Interviewer: What is the target?

Designer: A YpoC-like domain-containing protein from Evansella cellulosilytica, or possibly one domain of it, paired here with a 68-residue minibinder. All structures and binding effects we discuss are computed, and none is measured.

Interviewer: The target sequence is: MLVNKKLWKVPEAFVLSPFYGKGAEITISNDVDFVQGDLFHYDIRLALNCANNTEQPWDNLQTLILKVKNLWLNEGLPTLTQCFHERNRNKARPYMLYYLSLYIQTMIWLQERPVYTLNAIQEQLNHLPYAPMNIRERISFILNSPDHYHSFITLKQLFEESHKKWTIYLMKKN

The starting binder is: NPKIMFMVGMVMVRAMGIVAKPEKSKDEIEQIILLSDDILDLLKNENDERSVRIKKEIEPLKAYHEAL

Predicted complex (target, then binder):
Amino acid sequence: MLVNKKLWKVPEAFVLSPFYGKGAEITISNDVDFVQGDLFHYDIRLALNCANNTEQPWDNLQTLILKVKNLWLNEGLPTLTQCFHERNRNKARPYMLYYLSLYIQTMIWLQERPVYTLNAIQEQLNHLPYAPMNIRERISFILNSPDHYHSFITLKQLFEESHKKWTIYLMKKN
Amino acid sequence: NPKIMFMVGMVMVRAMGIVAKPEKSKDEIEQIILLSDDILDLLKNENDERSVRIKKEIEPLKAYHEAL
Repeated sequence: MLVNKKLWKVPEAFVLSPFYGKGAEITISNDVDFVQGDLFHYDIRLALNCANNTEQPWDNLQTLILKVKNLWLNEGLPTLTQCFHERNRNKARPYMLYYLSLYIQTMIWLQERPVYTLNAIQEQLNHLPYAPMNIRERISFILNSPDHYHSFITLKQLFEESHKKWTIYLMKKN
Repeated sequence: NPKIMFMVGMVMVRAMGIVAKPEKSKDEIEQIILLSDDILDLLKNENDERSVRIKKEIEPLKAYHEAL
């Protein structure tokens, strides 16, 4: 069997600046973990009916929030700290977009469902029981200016605050 | 633009909180510079009277901290 590498059109539900513009394409891979790949890869793969029988993020929610915390603390935070220390916004931008997308995914996946759409994402997040204060405005700033230092500090605070709230939410759920 | 001015306000509050400290570390001085650039970038295409006034206030603030 020949390996076919095709680009898929990002569904309209995921067209949101700065993540994907109109006509954007995504590479779909069958053999990556649910946190890997292009922005919103897991959720877009499901929307395109390209999913194999693979592990879902919500099969173990405690494992999910620990994995996300470790990715942020061990990779995201140090990398972005160095980018802004170097005053290198261009280098920071792809990391900011990846970790913002991961943050959004985690917030929604804790409801045991994929991200269906990025439409009104600020409102979707704000209605979650573990939403940090002012999440609409905080997400809006990052979406508008992902390469700004204020956006990095905001994202850092969102991860810190949200991990505490996720932990409490899961303790009460048990 | 009301959205941009709201965003400038968010950055301004964070920046001025650091500026108000009586003594600042090298990291805090760097934060003021970075936040000042954020404000200037948000306002780069804004030419109304309020935006021009804010840019005229922020540019010297940034320069002062760069010289430290």

Where do they meet?

Designer: At a largely helical site. The target presents Phe141, His148, Tyr149 and His150, with Phe84, His85, Arg87 and Arg89 along one edge. The binder's first helix lays Met7, Met10 and Val11 against Phe141. Its second brings Leu34 and Leu35 to Tyr149, and Asp38 and Asp41 to Arg89. Each variant is compared with the template, meaning the best design so far.

Interviewer: Take D37E. The binder's Asp37 only grazes target Arg89. What does a longer acid do?

Designer: Predicted affinity rises sharply, and this becomes the template. Glu37 forms a salt bridge with target Arg87 and a hydrogen bond through backbone to Arg89. The binder's Glu30 also gains a hydrogen bond to His85, and Leu34 meets Arg87. The extra methylene probably brings the negative charge within reach of Arg87.

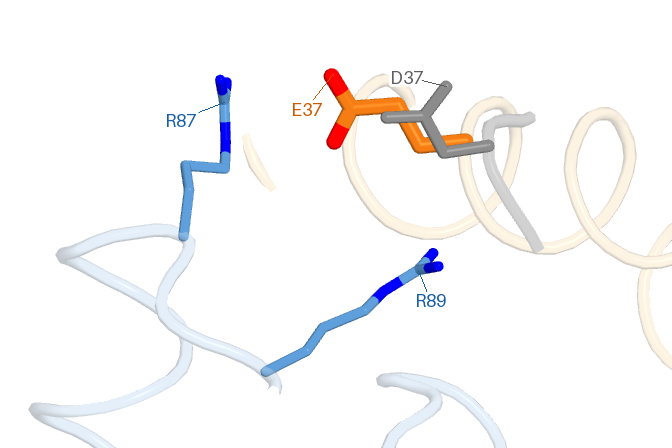
D37E beside target Arg87 and Arg89, with the old side chain gray, the new one orange and target residues blue. These views use one predicted model apiece and draw its polar contacts as dashes; the text follows the consensus of the predictions, so the two can differ.

Interviewer: What about V11N/I33L? The binder's Val11 rests against target Phe141 and His150, while Ile33 brushes Arg87.

Designer: It ranks far worse, with no reliable placement on the target. A polar amide may suit those rings poorly, though either swap could be responsible.

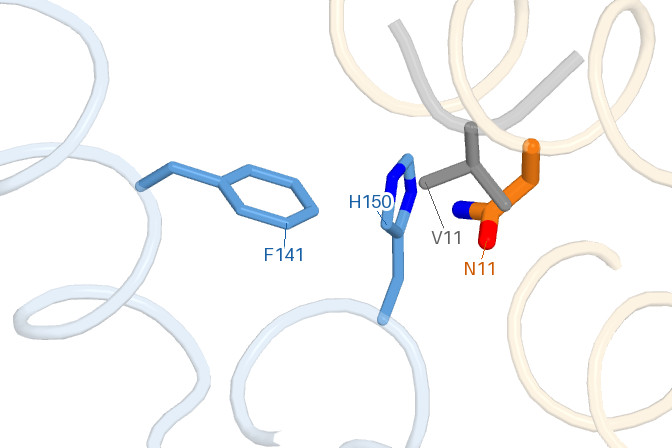
V11N with target Phe141 and His150.

Interviewer: M7N changes a binder methionine that lies against target Phe141 and Asn144.

Designer: That is predicted to weaken binding greatly, and the binder's position becomes uncertain. Methionine's long, flexible side chain can mould itself to an aromatic face. Asparagine is probably too short and polar to do so.

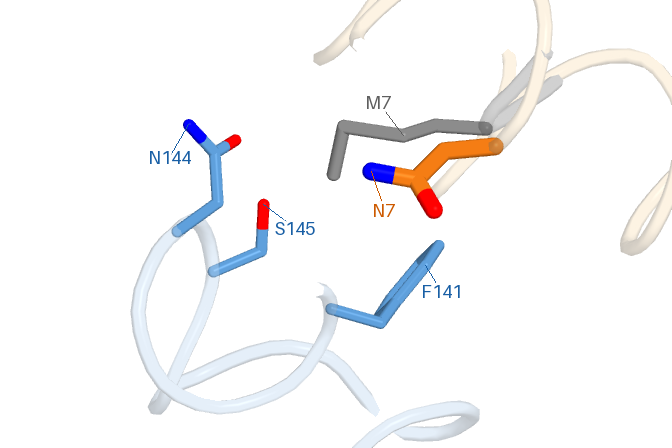
M7N laid onto the earlier pose, with target Phe141, Asn144 and Ser145.

Interviewer: And P22E? Pro22 sits in a binder loop, without lasting target contact.

Designer: The variant comes out far behind in the prediction, with no trustworthy docking. Contacts don't explain it. Proline restricts the backbone, so it may help set the turn between the helices.

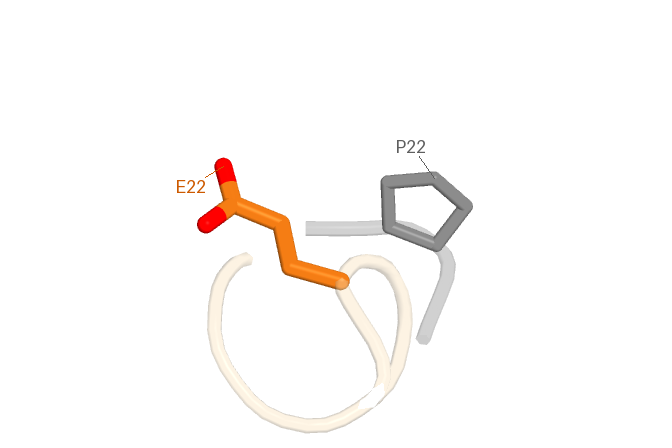
P22E laid onto the earlier pose, with no target residue near enough to draw.

Interviewer: V11T alters the binder's valine beside target Phe141 and His150, keeping its branched shape.

Designer: Predicted affinity falls steeply, and no clear binding arrangement emerges. Threonine essentially trades a methyl for a hydroxyl, which suggests that this spot needs a nonpolar surface as well as a suitable size.

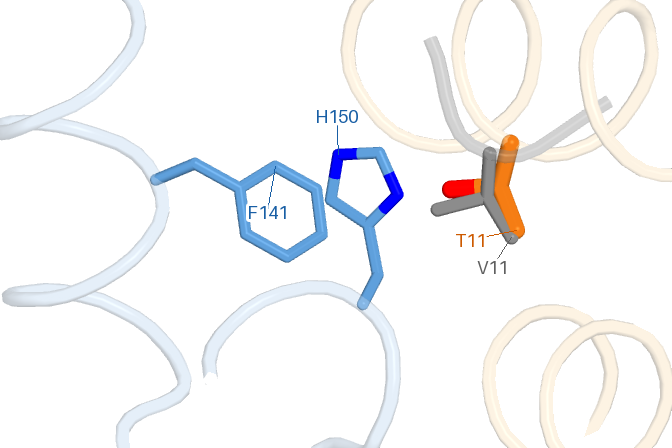
V11T laid onto the earlier pose, with target Phe141 and His150.

Interviewer: How does L42I fare? The binder's Leu42 touches target Phe141 and His148.

Designer: It ranks far worse, and the modelled complex is unreliable. Isoleucine is similarly hydrophobic but branches closer to the backbone. Leucine's forked tip may be what fits against both rings.

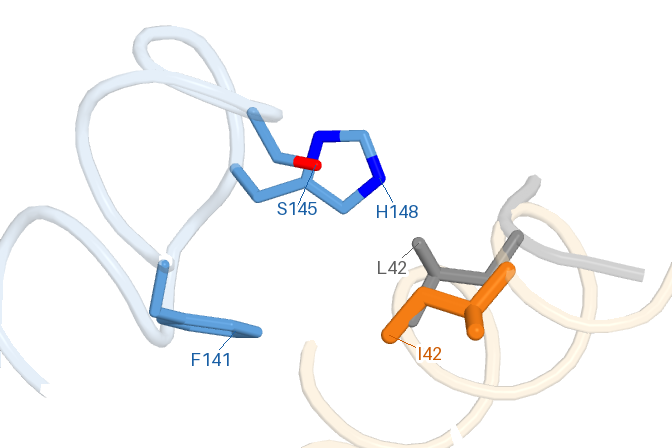
L42I with target Phe141, Ser145 and His148.

Interviewer: E30V/L42A changes that leucine together with the binder's Glu30, which touches and hydrogen-bonds to target His85.

Designer: Predicted affinity decreases greatly, leaving the placement in doubt. Valine's side chain cannot hydrogen-bond, and alanine lacks leucine's reach. That fits a need for leucine's shape at 42, but the two effects can't be separated.

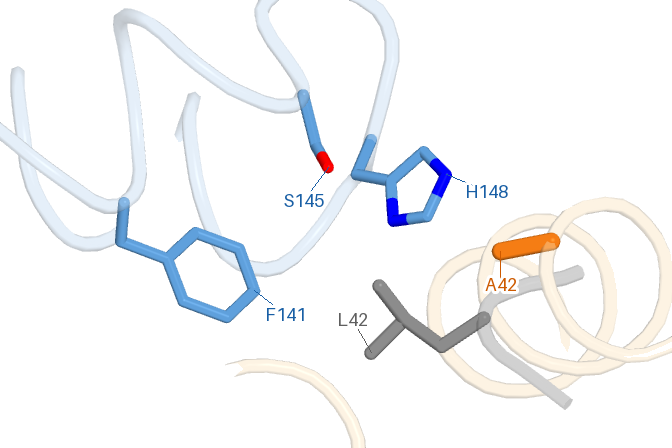
L42A laid onto the earlier pose, with target Phe141, Ser145 and His148.

Interviewer: Consider V11A/L34Y. On the binder, Val11 meets target Phe141 and His150, and Leu34 meets Arg87 and Tyr149.

Designer: The pair comes out far behind in the prediction. Tyr34 keeps leucine's partners, adds Phe84 and hydrogen-bonds to its backbone. But Ala11 leaves Phe141 and only skims His150. The binder's Phe6 also loses Glu137, and Arg14 loses Ile153 and its hydrogen bond to Gln157. The first helix seems less well seated, whether from the smaller alanine or the bulkier tyrosine.

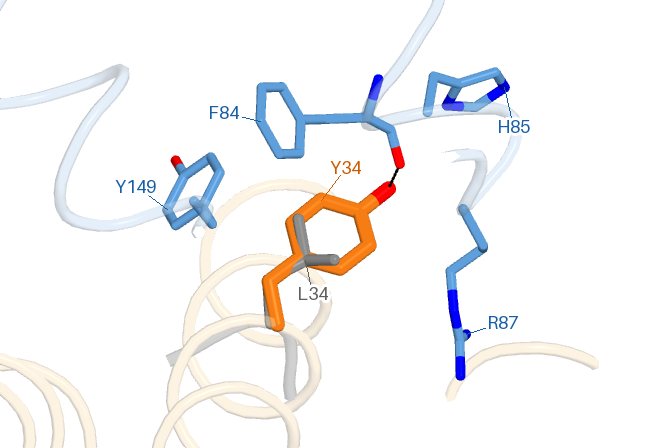
L34Y with target Phe84, His85, Arg87 and Tyr149.

Interviewer: What of L34N alone, replacing the binder's leucine against target Arg87 and Tyr149?

Designer: It is predicted to weaken binding substantially, and no dependable bound structure results. Leucine probably covers the tyrosine ring and the arginine's hydrocarbon stem in a way that a small amide cannot.

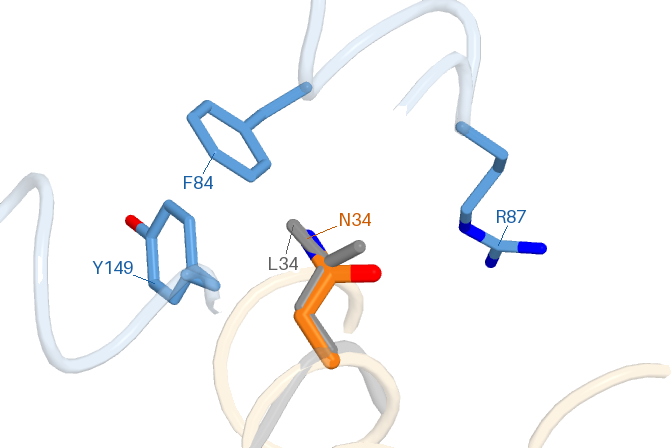
L34N laid onto the earlier pose, with target Phe84, Arg87 and Tyr149.

Interviewer: V11E/D38H pairs a swap beside target Phe141 and His150 with one at the binder's Asp38. That aspartate forms a salt bridge with Arg89, touches His148 and Tyr149, and hydrogen-bonds to the backbone of Tyr149 and His150.

Designer: This ranks far worse, with the docking unresolved. Glu11 would put a charge at a nonpolar contact, while His38 would replace a compact acid with a ring. Either could be enough.

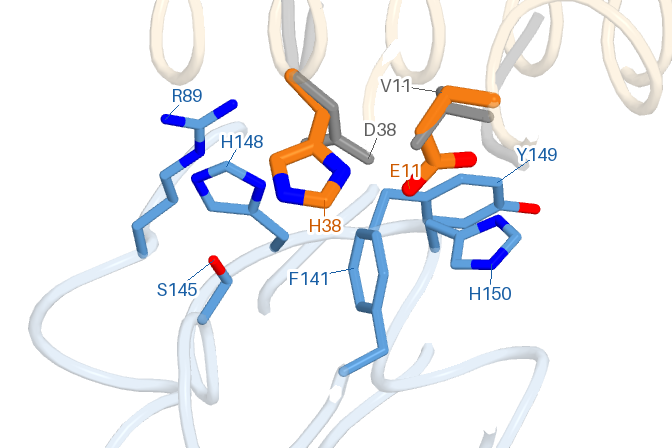
V11E/D38H laid onto the earlier pose, with target Arg89, Phe141, Ser145, His148, Tyr149 and His150.

Interviewer: And Q31E/N47T? The binder's Gln31 leans on target Tyr149, and Asn47 is in a loop with no regular target contact.

Designer: Predicted affinity increases, so both swaps enter the template. Glu31 keeps the contact and adds a hydrogen bond to Tyr149, while Thr47 has no steady partner. Elsewhere, the binder's Phe6 loses Glu137, Leu34 loses Arg87 and Leu42 loses Phe141. A carboxylate is a good acceptor for a tyrosine hydroxyl, which is a plausible reason, but neither swap is isolated.

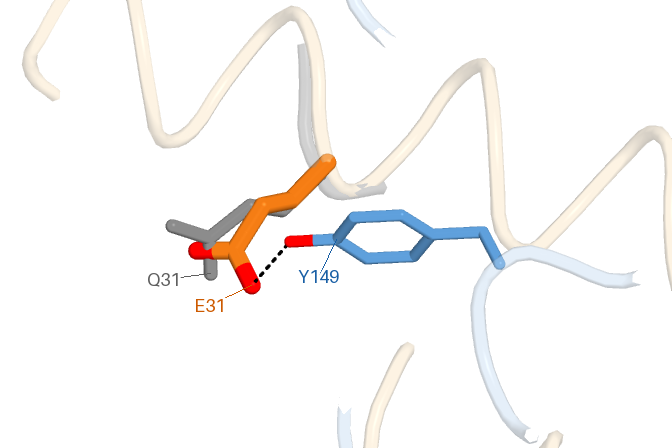
Q31E with target Tyr149.

Interviewer: R14L replaces a binder arginine that, in this template, rests on target Ile153.

Designer: Predicted affinity falls a long way. Leu14 makes no persistent target contact. The binder's Met7 trades Asn144 for His150, and Met10 and Val11 lose Phe141. Lys3 meets that ring instead and hydrogen-bonds to the backbone of Glu137. Arginine's length may help hold the first helix in register.

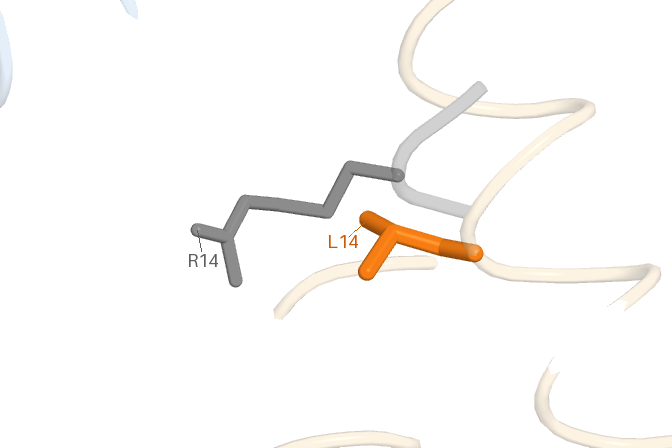
R14L with the old binder laid onto the new pose and no target residue near enough to draw.

Interviewer: What happens with E37N, at the binder's salt bridge to target Arg87?

Designer: It comes out far behind in the prediction, and the binding geometry is uncertain. Asparagine is shorter and neutral. Together with the original aspartate, it suggests that this position needs reach, probably along with negative charge.

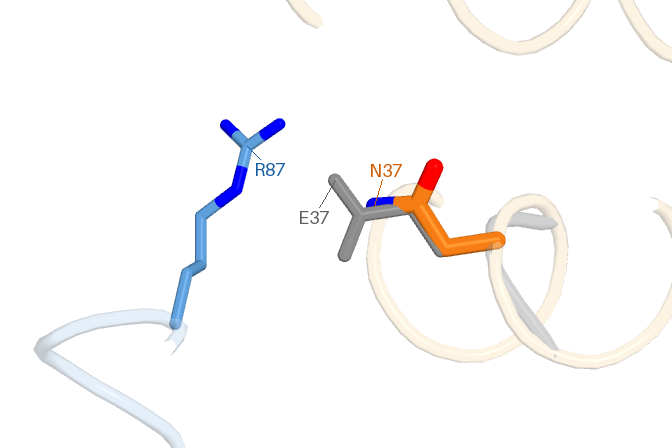
E37N laid onto the earlier pose, with target Arg87.

Interviewer: Take D38I. The binder's Asp38 now lacks its Arg89 salt bridge, but still touches target His148 and Tyr149 and hydrogen-bonds to the backbone of Tyr149 and His150.

Designer: The variant ranks far worse and finds no convincing position. A small carboxylate is well suited to accepting hydrogen bonds from backbone amides. Isoleucine's side chain accepts none, and histidine's probably has the wrong geometry.

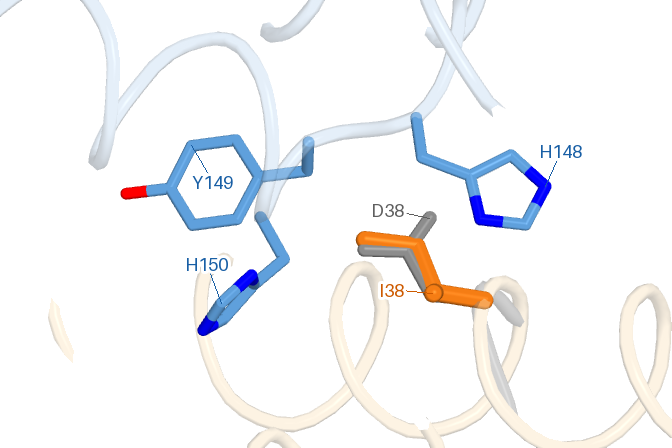
D38I laid onto the earlier pose, with target His148, Tyr149 and His150.

Interviewer: V11R puts a long, positive side chain where the binder's valine meets target Phe141 and His150.

Designer: Predicted affinity decreases sharply, without a credible bound arrangement. Arginine can stack on rings, but there may be no room here. Every variant at 11 fits a preference for valine's size and nonpolar character, though only threonine and arginine appear alone.

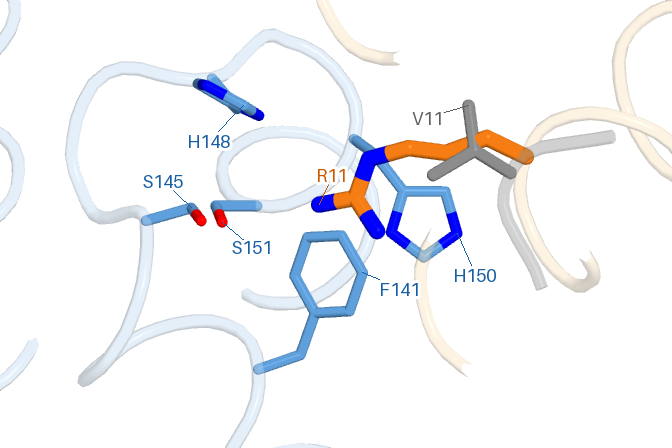
V11R laid onto the earlier pose, with target Phe141, Ser145, His148, His150 and Ser151.

Interviewer: How about D41Q? The binder's Asp41 touches target Arg89 and His148, with a salt bridge to the first and a hydrogen bond to the second.

Designer: That is predicted to weaken binding greatly. Gln41 still touches His148 but loses both polar links, although the binder's Arg14 gains a hydrogen bond to His150. A short acid seems to serve both partners as a longer, neutral amide cannot.

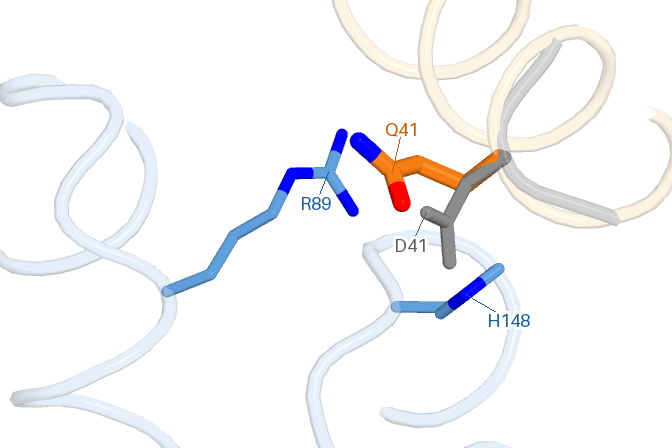
D41Q with target Arg89 and His148.

Interviewer: And A15L? Ala15, in the binder's first helix, has no consistent target contact.

Designer: It comes out ahead in the prediction and becomes the template. Leu15 has no steady target contact either, but the binder's Phe6 regains Glu137 and Leu42 regains Phe141. The effect looks indirect, perhaps through firmer packing within the binder.

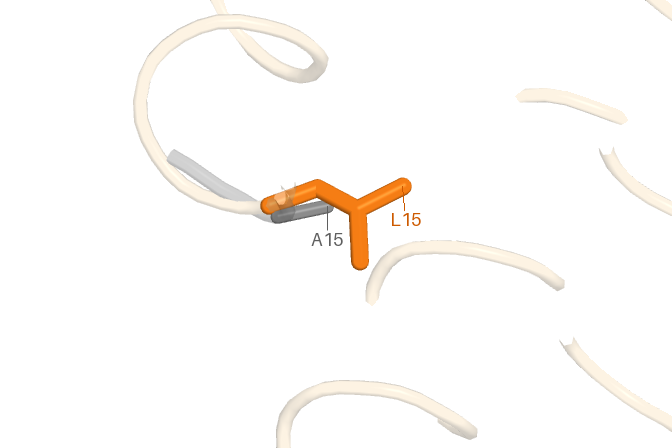
A15L, with no target residue near enough to draw.

Interviewer: Which design is best overall?

Designer: The one carrying A15L/Q31E/D37E/N47T. It ranks far better than the start, and its interface is predicted with confidence. Its sequence is: NPKIMFMVGMVMVRLMGIVAKPEKSKDEIEEIILLSEDILDLLKNETDERSVRIKKEIEPLKAYHEAL

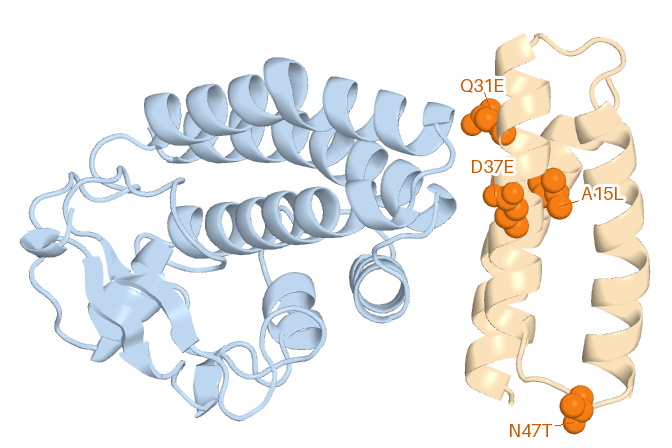
The final complex, with the target pale blue, the binder pale orange and side chains changed from the start as orange spheres.

Interviewer: So what does this target want from a binder?

Designer: The predictions favor closely fitted nonpolar side chains against its rings. That means binder Met7, Met10, Val11 and Leu42 around target Phe141, and Leu34 and Leu35 against Tyr149, with the long Arg14 reaching Ile153.

They also favor acids of the proper length beside that patch: Glu37 for target Arg87, Asp41 for Arg89 and His148, and Asp38 for the backbone of Tyr149 and His150. Glu30 at His85 and Glu31 at Tyr149 add hydrogen bonds, though their separate worth is unknown. The binder's third helix brings Glu66 into a salt bridge with Arg87, but also puts Lys62 near that like charge, and no variant probes either.

Away from direct contact, the predictions favor keeping Pro22 and using leucine at 15. They argue against polar side chains at 7, 11 and 34, altered branching at 42, leucine at 14, and removing the acids at 37, 38 and 41.